Side-chain changes at a nanobody interface with hypoxanthine phosphoribosyltransferase

The starting design is a 112-residue nanobody that lies across a helix and a neighbouring loop of hypoxanthine phosphoribosyltransferase from Jiulongibacter sediminis. All structures and outcomes described here are computed, and however reasonable they look, none has been measured. Residues are numbered sequentially along each chain, not by an antibody scheme.

Target sequence: MITIKDKKFVSLIPKDVLESRIEILAQQLNKEFKGKNPLLIGILNGSFMFLSELSKHLDFQCEISFVKVKSYENMHSSGLVTELIGLTENIENRDVIIVEDIVDTGLTLNRILPDFDKKKPNSIKIVTMLFKESAFKGNYRPDFKAFVIDDVFVAGYGLDYNGYGRNLNQIVKVSD

Starting nanobody: EVQLVESGGGLVQAGGSLRLSCVASGITLGSRFLAWYRQPPGNERDWVATIDDDAIQYADSVKGRFTVSRDNAKNTLYLQMNSLEPEDTATYYCWDLLSNIWGQGTLVTVSS

Co-folded model of the target and the binder:
Amino acid sequence: MITIKDKKFVSLIPKDVLESRIEILAQQLNKEFKGKNPLLIGILNGSFMFLSELSKHLDFQCEISFVKVKSYENMHSSGLVTELIGLTENIENRDVIIVEDIVDTGLTLNRILPDFDKKKPNSIKIVTMLFKESAFKGNYRPDFKAFVIDDVFVAGYGLDYNGYGRNLNQIVKVSD
Amino acid sequence: EVQLVESGGGLVQAGGSLRLSCVASGITLGSRFLAWYRQPPGNERDWVATIDDDAIQYADSVKGRFTVSRDNAKNTLYLQMNSLEPEDTATYYCWDLLSNIWGQGTLVTVSS
């Protein structure tokens, strides 16, 4: 039992299982991207811990960068200026790997990946730590995933509840 | 209703071998992420091994001695345990991540 703010959580994916599977996922990437010098792009904030652990096991030359798309949905309706951490690298003709903490509905990727496609990369692949397959209704299905989970609320390993819990070394789910 | 039932436990001498089975109903094991855990007497559950479509992973304490396999025709997950040691004495559980369902466990006792 772990308490995050006003809610109680129980372990879903313990540290050892989580990190063992991430190593296997990295070996799949090693096989796929050997010699291709890809650019890994983590989607902040949640992907930081997964990308960090994943990258320890990559054995190919690569670049690592991050983007943050905080108020992307609000740009159409409010006219408010929102802060974005944009991509500074030129991705034209590059192999790009998007690194997500979780893909649930897939709607976030629907909003950002068309802009990446317009920059004419050689390829875009999606790697996620968690995939809620039953909830997915997006246009961009993950190419690689560490775990398929049920449609439950989770936190830890970069994922938060109301800003907290990102630094837990495991995945936890909300308790009844 | 999802149900996992372990069997094959028992008493075995150190250095011996045992094969555990976990039969599933209400789900098809297929490509699911599955695990073996064990709970030594008076202790917490410890991870033993995982299996999915891509790979099988083992805890360091069992690597080289235990082998996980899956028979989809029988909807059954196996744990082959060789070179058993008294420290392997525990109740062994199978677990399915997607349903978050545990079996009731099967007791393995390794005598010296």
């Amino acid at each position: 039992m772990i308490t995050i703010k006003d809610k109680k959580f129980v372990s879903l994916i313990p540290k050892d299982v989580l990190e063992s599977r991430i190593e296997i996922l990295a070996q799949q990437l090693n096989k796929e991207f050997k010699g291709k010098n890809p650019l890994l792009i983590g989607i902040l904030n949640g992907s930081f811990m997964f990308l960090s652990e994943l990258s320890k096991h990559l054995d190919f030359q690569c670049e690592i960068s991050f983007v943050k798309v905080k108020s992307y949905e609000n740009m159409h309706s409010s006219g408010l200026v929102t802060e974005l951490i944009g991509l500074t690298e030129n991705i034209e003709n590059r192999d790009v790997i998007i690194v997500e903490d979780i893909v649930d509905t897939g709607l976030t990727l629907n909003r950002i990946l068309p802009d990446f496609d317009k920059k004419k990369p050689n390829s875009i692949k999606i790697v996620t730590m968690l995939f809620k397959e039953s909830a997915f209704k997006g246009n961009y299905r993950p190419d690689f995933k560490a775990f398929v989970i049920d449609d439950v609320f989770v936190a830890g390993y970069g994922l938060d509840y109301n800003g907290y819990g990102r630094n837990l070394n495991q995945i936890v789910k909300v308790s009844d | 209703e999802v149900q996992l039932v372990e069997s094959g436990g028992g008493l075995v001498q150190a250095g011996g071998s045992l094969r555990l089975s976990c039969v599933a109903s209400g789900i098809t094991l297929g490509s699911r992420f599955l695990a073996w855990y064990r709970q030594p007497p008076g202790n917490e559950r410890d991870w033993v091994a995982t299996i999915d479509d891509d790979a099988i992973q083992y805890a360091d304490s069992v690597k080289g001695r235990f082998t996980v396999s899956r028979d989809n025709a029988k909807n059954t997950l196996y744990l082959q345990m060789n070179s058993l040691e008294p420290e392997d004495t525990a109740t062994y559980y199978c677990w399915d991540l997607l349903s978050n369902i545990w079996g009731q466990g099967t007791l393995v006792t390794v005598s010296s």

On the target's helix, V17 meets the binder's F33 (CDR1), W47 (framework) and T50 (CDR2). Further along, target R21 pairs with the CDR2 aspartates D52 and D54, while binder A55 and Q57 rest against target I24. In CDR3, L97 and L98 cover the target's strand residues L12 and I13 and the loop from F147 to D150. Each trial alters the parent, meaning the best design up to that point.

1. F33Y adds a hydroxyl to the CDR1 ring that sits against target V17, R21 and F147. The predicted loss is large, and the change is dropped. The variant cannot be placed reliably on the target. One possible reason is that this largely nonpolar site offers the hydroxyl neither room nor a partner.

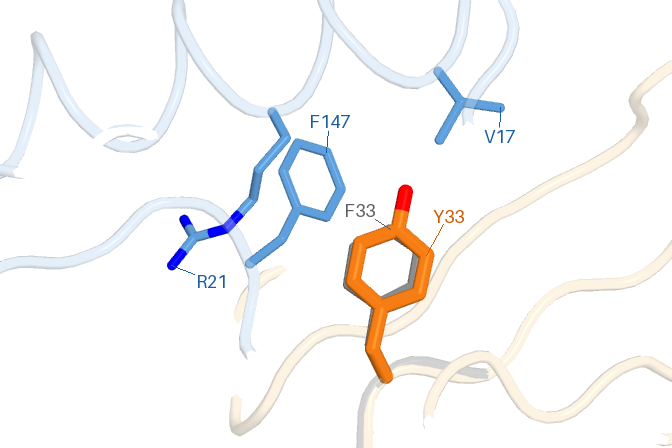
F33Y overlaid on the parent's pose near target V17, R21 and F147, with the old side chain gray, the new one orange and target residues blue. The close-ups each come from a single predicted structure, whose polar contacts are dashed; some don't hold up in repeat predictions, and the text doesn't count them.

2. W95F and L97I alter CDR3 together. W95 only grazes target L12, whereas L97 nestles among target L12, I13, F147 and I149. The pair scores far below the parent and is discarded. No dependable binding mode emerges, and although both changes preserve hydrophobicity while altering shape, this trial cannot say which matters.

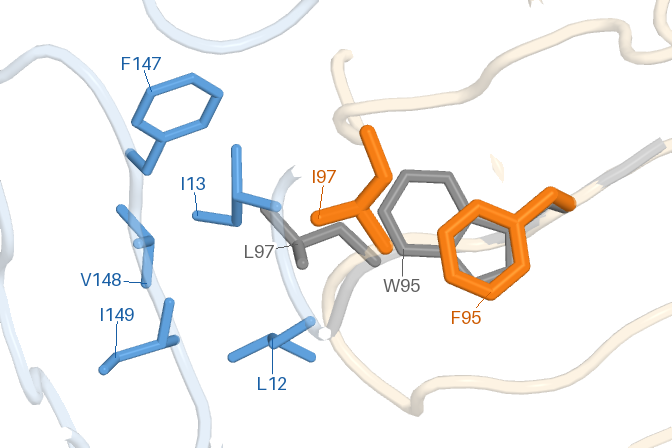
W95F and L97I overlaid on the parent's pose, with target L12, I13, F147 and I149.

3. F33I replaces the ring touching target V17, R21 and F147, while D54N neutralizes an aspartate that forms a salt bridge with target R21 and a hydrogen bond with Q28. Predicted affinity falls sharply, so the parent stays. With the complex uncertain, the lost ring and the lost charge cannot be weighed separately.

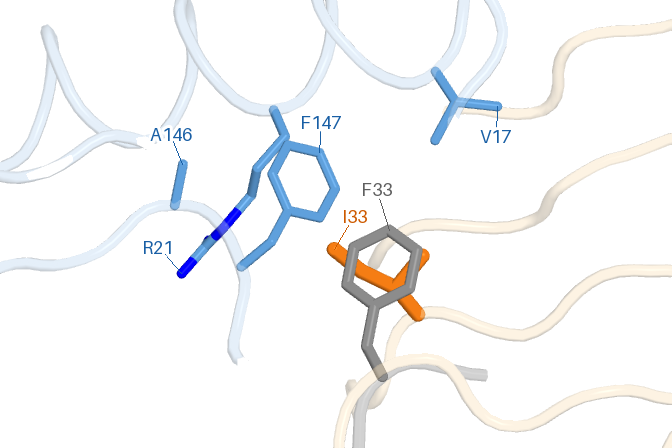
F33I beside target V17, R21, A146 and F147.

4. T50Y puts a large aromatic residue in place of a CDR2 threonine that touches only target V17. The variant outperforms the parent by a wide margin in silico and becomes the new parent. Y50 lies along target V17, S20 and R21, hydrogen bonding to S20 and to the backbone of R21. Binder W95 also settles against target L12, while F33 loses touch with R21. Tyrosine probably suits the helix because it combines a broad packing face with a polar tip, at a reach that threonine lacks.

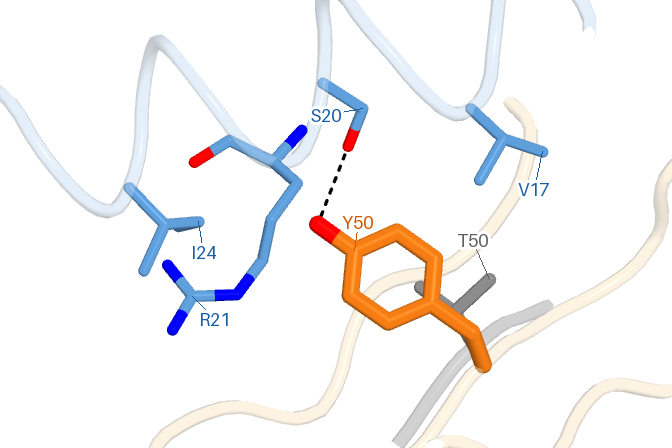
T50Y with target V17, S20, R21 and I24.

5. Y50R exchanges that tyrosine, with its packing and hydrogen bonds along the target's helix, for arginine. The result is expected to be a much weaker binder, and Y50 is retained. The variant has no well-defined position on the target. Arginine is long and can donate hydrogen bonds, but it lacks the ring and would probably bring positive charge close to target R21.

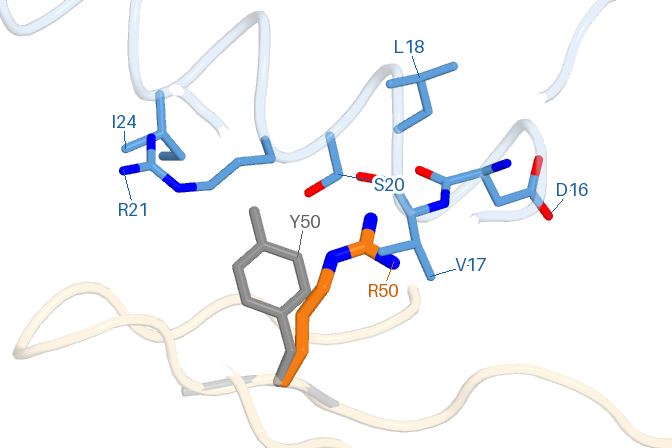
Y50R overlaid on the parent's pose, with target V17, S20, R21 and I24.

6. D54N is now tried alone, at an aspartate whose contact in this parent is the salt bridge with target R21. It underperforms heavily in silico and is not kept. Its placement is unresolved, so no contacts explain the result. Removing the charge is an obvious suspect, but one substitution cannot distinguish a need for charge from a poor fit of the amide.

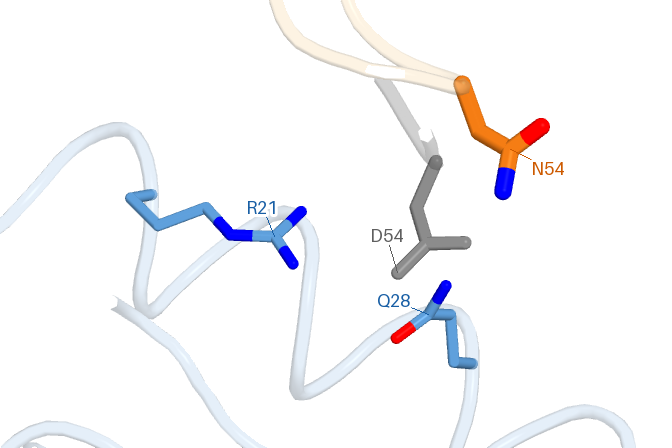
D54N near target R21 and Q28.

7. L98V shortens a CDR3 residue touching target I149 and D150, and N100D adds a charge to one resting on target L12. Together they give a predicted gain, and both are carried forward. V98 contacts target V148 and D150, while D100 keeps L12 and forms a salt bridge with target K173. Elsewhere, binder Y50 reaches target I24, D53 pairs with K145, and A55 meets R21. The new charge pairing is a plausible contributor, although neither change is isolated.

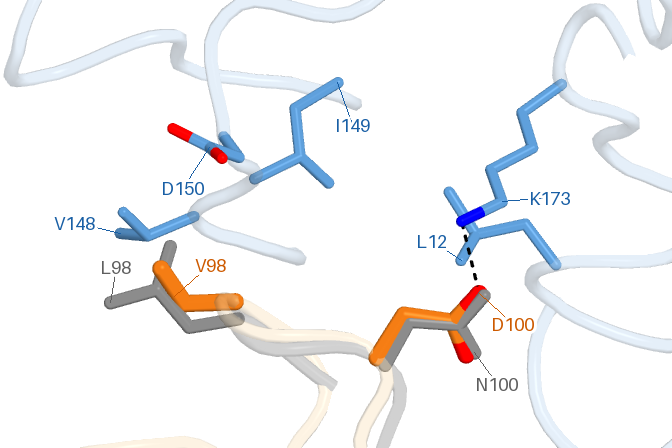
L98V and N100D with target L12, V148, I149, D150 and K173.

8. F33L substitutes an aliphatic side chain for the ring, which now contacts target V17 and F147. Predicted affinity falls steeply, leaving the parent in place. L33 touches F147 but no longer V17, and the binder's D53 and A55 lose their links to target K145 and R21. Leucine appears too small to span the helix and the loop as phenylalanine does.

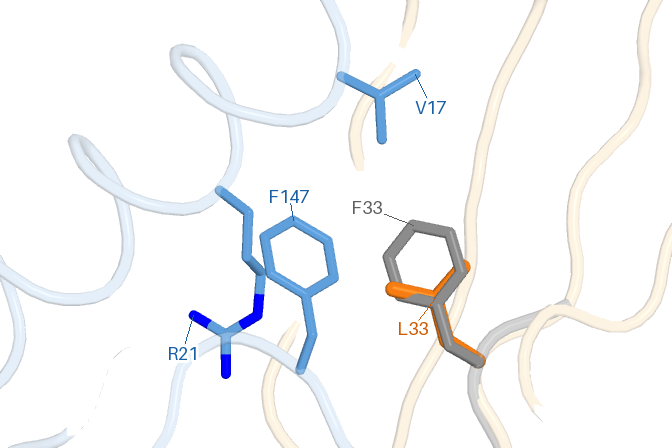
F33L with target V17, R21 and F147.

9. F33L is combined with D54G, removing both the ring between target V17 and F147 and an aspartate now paired with target R21 and K145. This variant scores far below the parent and is set aside, with no trustworthy model of its complex. Since F33L alone brings a large predicted loss, the trial says little about glycine at position 54.

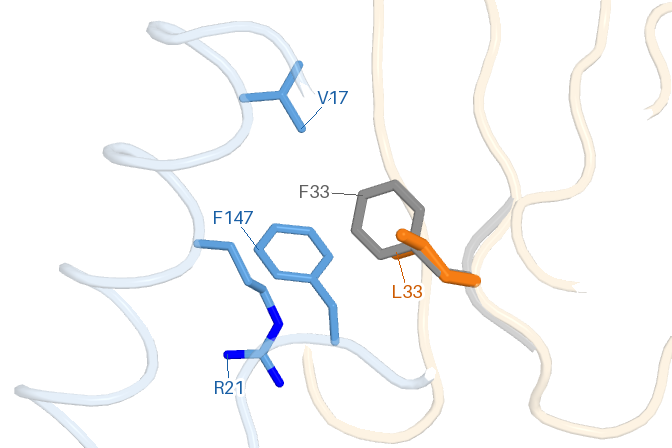
F33L overlaid on the parent's pose, near target V17, R21 and F147.

10. D54V places a small, branched, nonpolar residue where the aspartate bridges target R21 and K145. Predicted affinity is essentially unchanged, and the parent keeps D54. V54 gives up both salt bridges and leans on target Q28, while binder A55 loses contact with R21. The charge is evidently dispensable here, perhaps because binder D52 also pairs with R21. Charge loss alone is therefore a poor explanation for D54N, which was tried on an earlier parent.

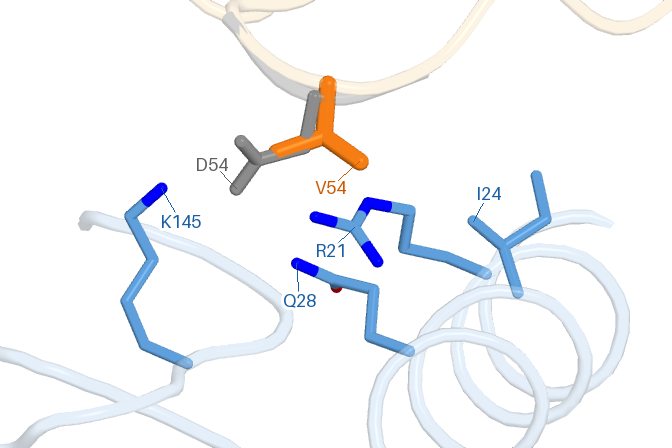
D54V among target R21, I24, Q28 and K145.

11. W95L shrinks the CDR3 tryptophan, which only brushes target L12. A large predicted loss follows, and the tryptophan stays. The variant finds no convincing seat on the target. So slight a contact does not explain this outcome; W95 may instead support the shape of the binder's own CDR3.

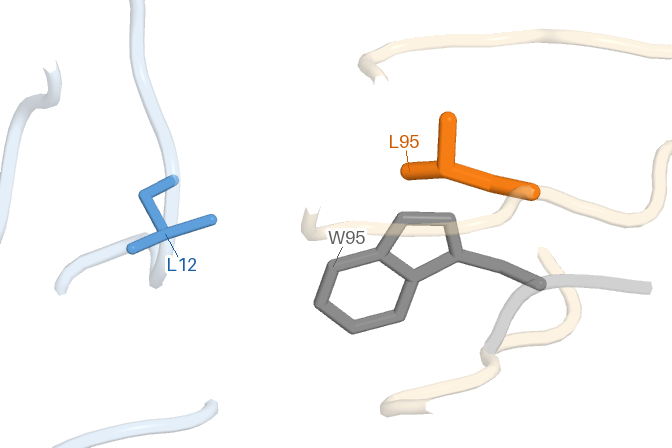
W95L beside target L12.

12. F33W enlarges the ring against target V17 and F147, and D52E lengthens an aspartate that forms a salt bridge with target R21. The double variant is expected to be a far weaker binder and is abandoned. Its orientation on the target is uncertain. Either longer side chain might crowd the interface, but their effects cannot be separated.

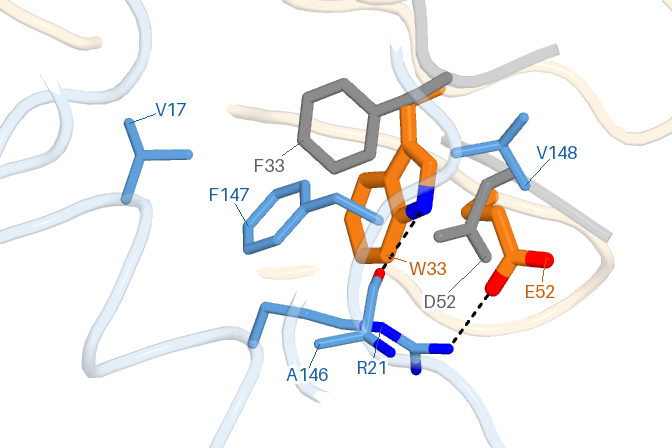
F33W and D52E with target V17, R21, A146, F147 and V148.

13. L97I, this time alone, moves the branch point of the leucine lodged among target L12, I13, F147 and I149. It greatly underperforms the parent in silico, so L97 remains. No reliable complex is obtained. Because the two residues have nearly the same size and hydrophobicity, the patch seems to select for shape, and this change could by itself account for trial 2.

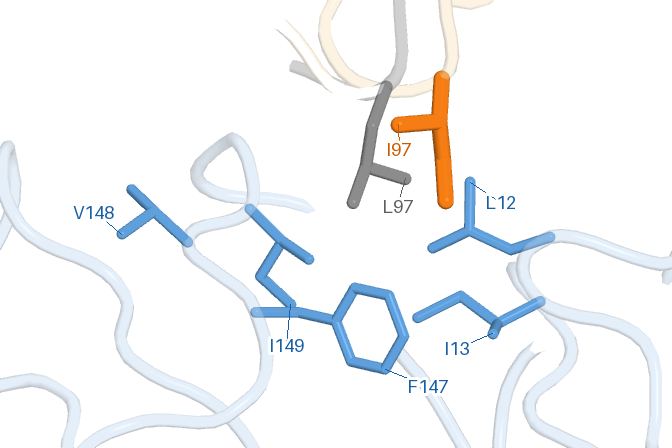
L97I with target L12, I13, F147, V148 and I149.

14. Q57G removes the CDR2 side chain that rests on target I24. Predicted affinity rises, and the variant takes over as parent. G57 only skims target S20 and I24, but the binder's framework residue W47 gains contact with target D16. Removing the glutamine may let this face of the nanobody settle more comfortably against the helix, or glycine may ease the local backbone geometry.

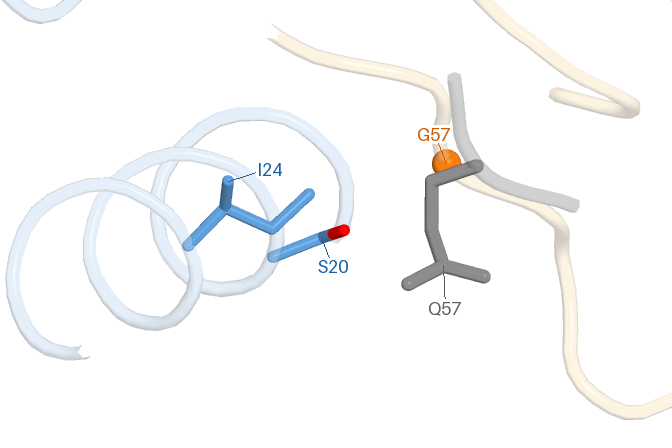
Q57G beside target S20 and I24.

15. G57K puts a long, positively charged side chain on the position that lightly touches target S20 and I24. The variant scores well below the parent, a large predicted loss, and glycine is kept. K57 contacts target I24, but binder W47 loses both D16 and S20. As with glutamine, a long side chain here seems to touch I24 at the expense of neighbouring framework packing.

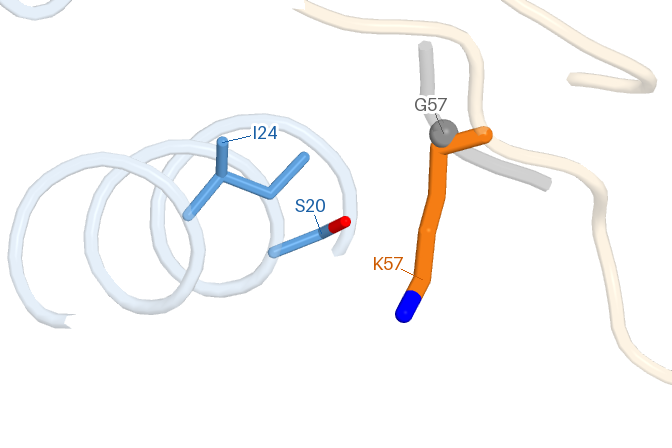
G57K beside target S20 and I24.

16. D54S trades the aspartate paired with target R21 and K145 for a small, neutral, polar residue. The variant scores about level with the parent, which is retained. S54 forms a hydrogen bond with R21 in place of the salt bridges. Along with valine, this suggests that the position does not need a charge, and it leaves the asparagine result unexplained.

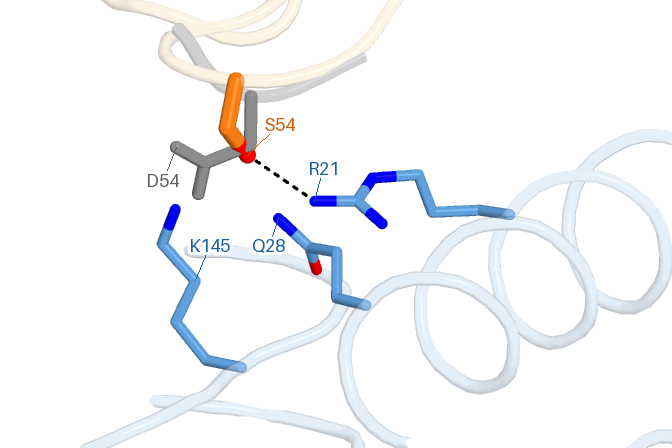
D54S with target R21, Q28 and K145.

17. L97Y introduces a phenolic ring where leucine contacts target L12, I13, F147 and I149. Predicted affinity falls a long way, and the change is rejected. The modelled placement is too uncertain to interpret. Tyrosine is probably too bulky or too polar for a hydrophobic patch that also discriminates against isoleucine.

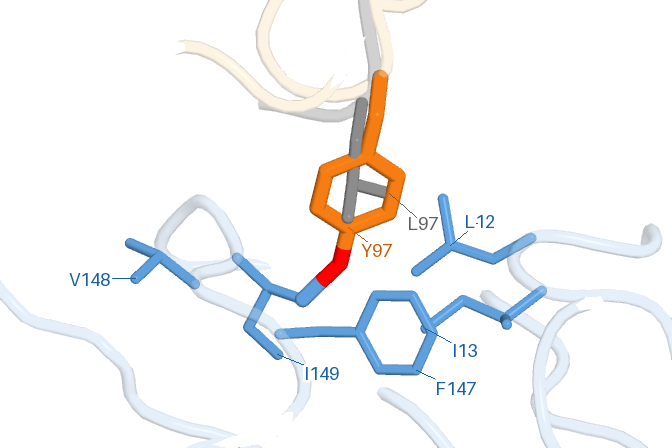
L97Y with target L12, I13, F147, V148 and I149.

18. F33Y is tried on the current parent, where the phenylalanine touches target V17 and F147. The predicted loss is again large, and F33 is kept. Y33 retains both contacts, but binder Y50 loses its packing on V17 and its hydrogen bond to S20, and W47 loses target D16. The added hydroxyl seems to disturb how the neighbouring aromatic residues sit on the helix.

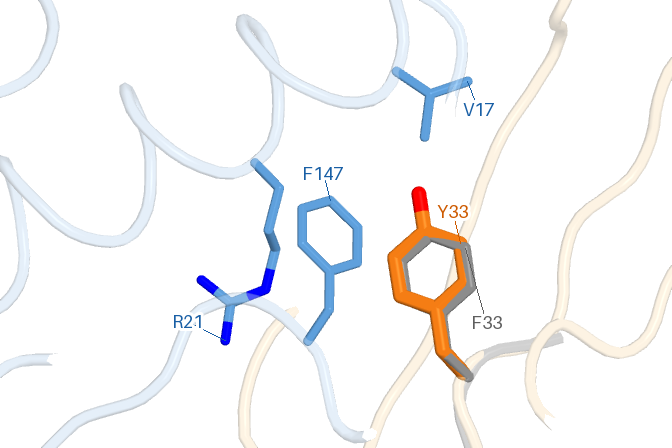
F33Y with target V17, R21 and F147.

The best design overall comes from trial 14 and carries T50Y, Q57G, L98V and N100D. It is expected to be a much stronger binder than the starting design, and its interface is modelled with confidence.

Final nanobody: EVQLVESGGGLVQAGGSLRLSCVASGITLGSRFLAWYRQPPGNERDWVAYIDDDAIGYADSVKGRFTVSRDNAKNTLYLQMNSLEPEDTATYYCWDLVSDIWGQGTLVTVSS

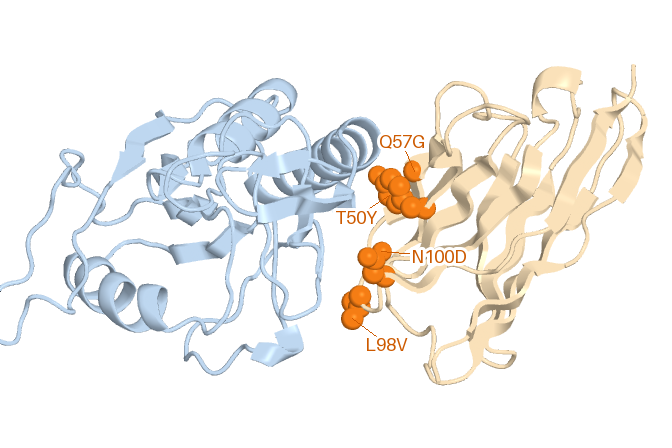
The whole final complex, with the target pale blue, the binder pale orange and side chains that differ from the start as orange spheres.

The predictions favor a binder that joins the target's helix to its hydrophobic strand and loop with closely fitted side chains. Phenylalanine at binder position 33 spans target V17 and F147, where both leucine and tyrosine bring large predicted losses. Tyrosine at 50 supplies packing and hydrogen bonds along the helix from V17 to I24, and glycine at 57 appears to leave room for W47 beside it. Leucine at 97 suits the patch formed by target L12, I13, F147 and I149, and tryptophan at 95 is worth keeping despite its minimal contact.

Around this core, the favored design pairs binder D52 with target R21 and D100 with target K173, although the predicted benefit of D100 is seen only together with V98. Position 54 is more permissive, accepting aspartate, serine or valine, though not asparagine on the earlier parent. The predictions argue against arginine at 50, long side chains at 57, and even seemingly conservative replacements at 33 and 97.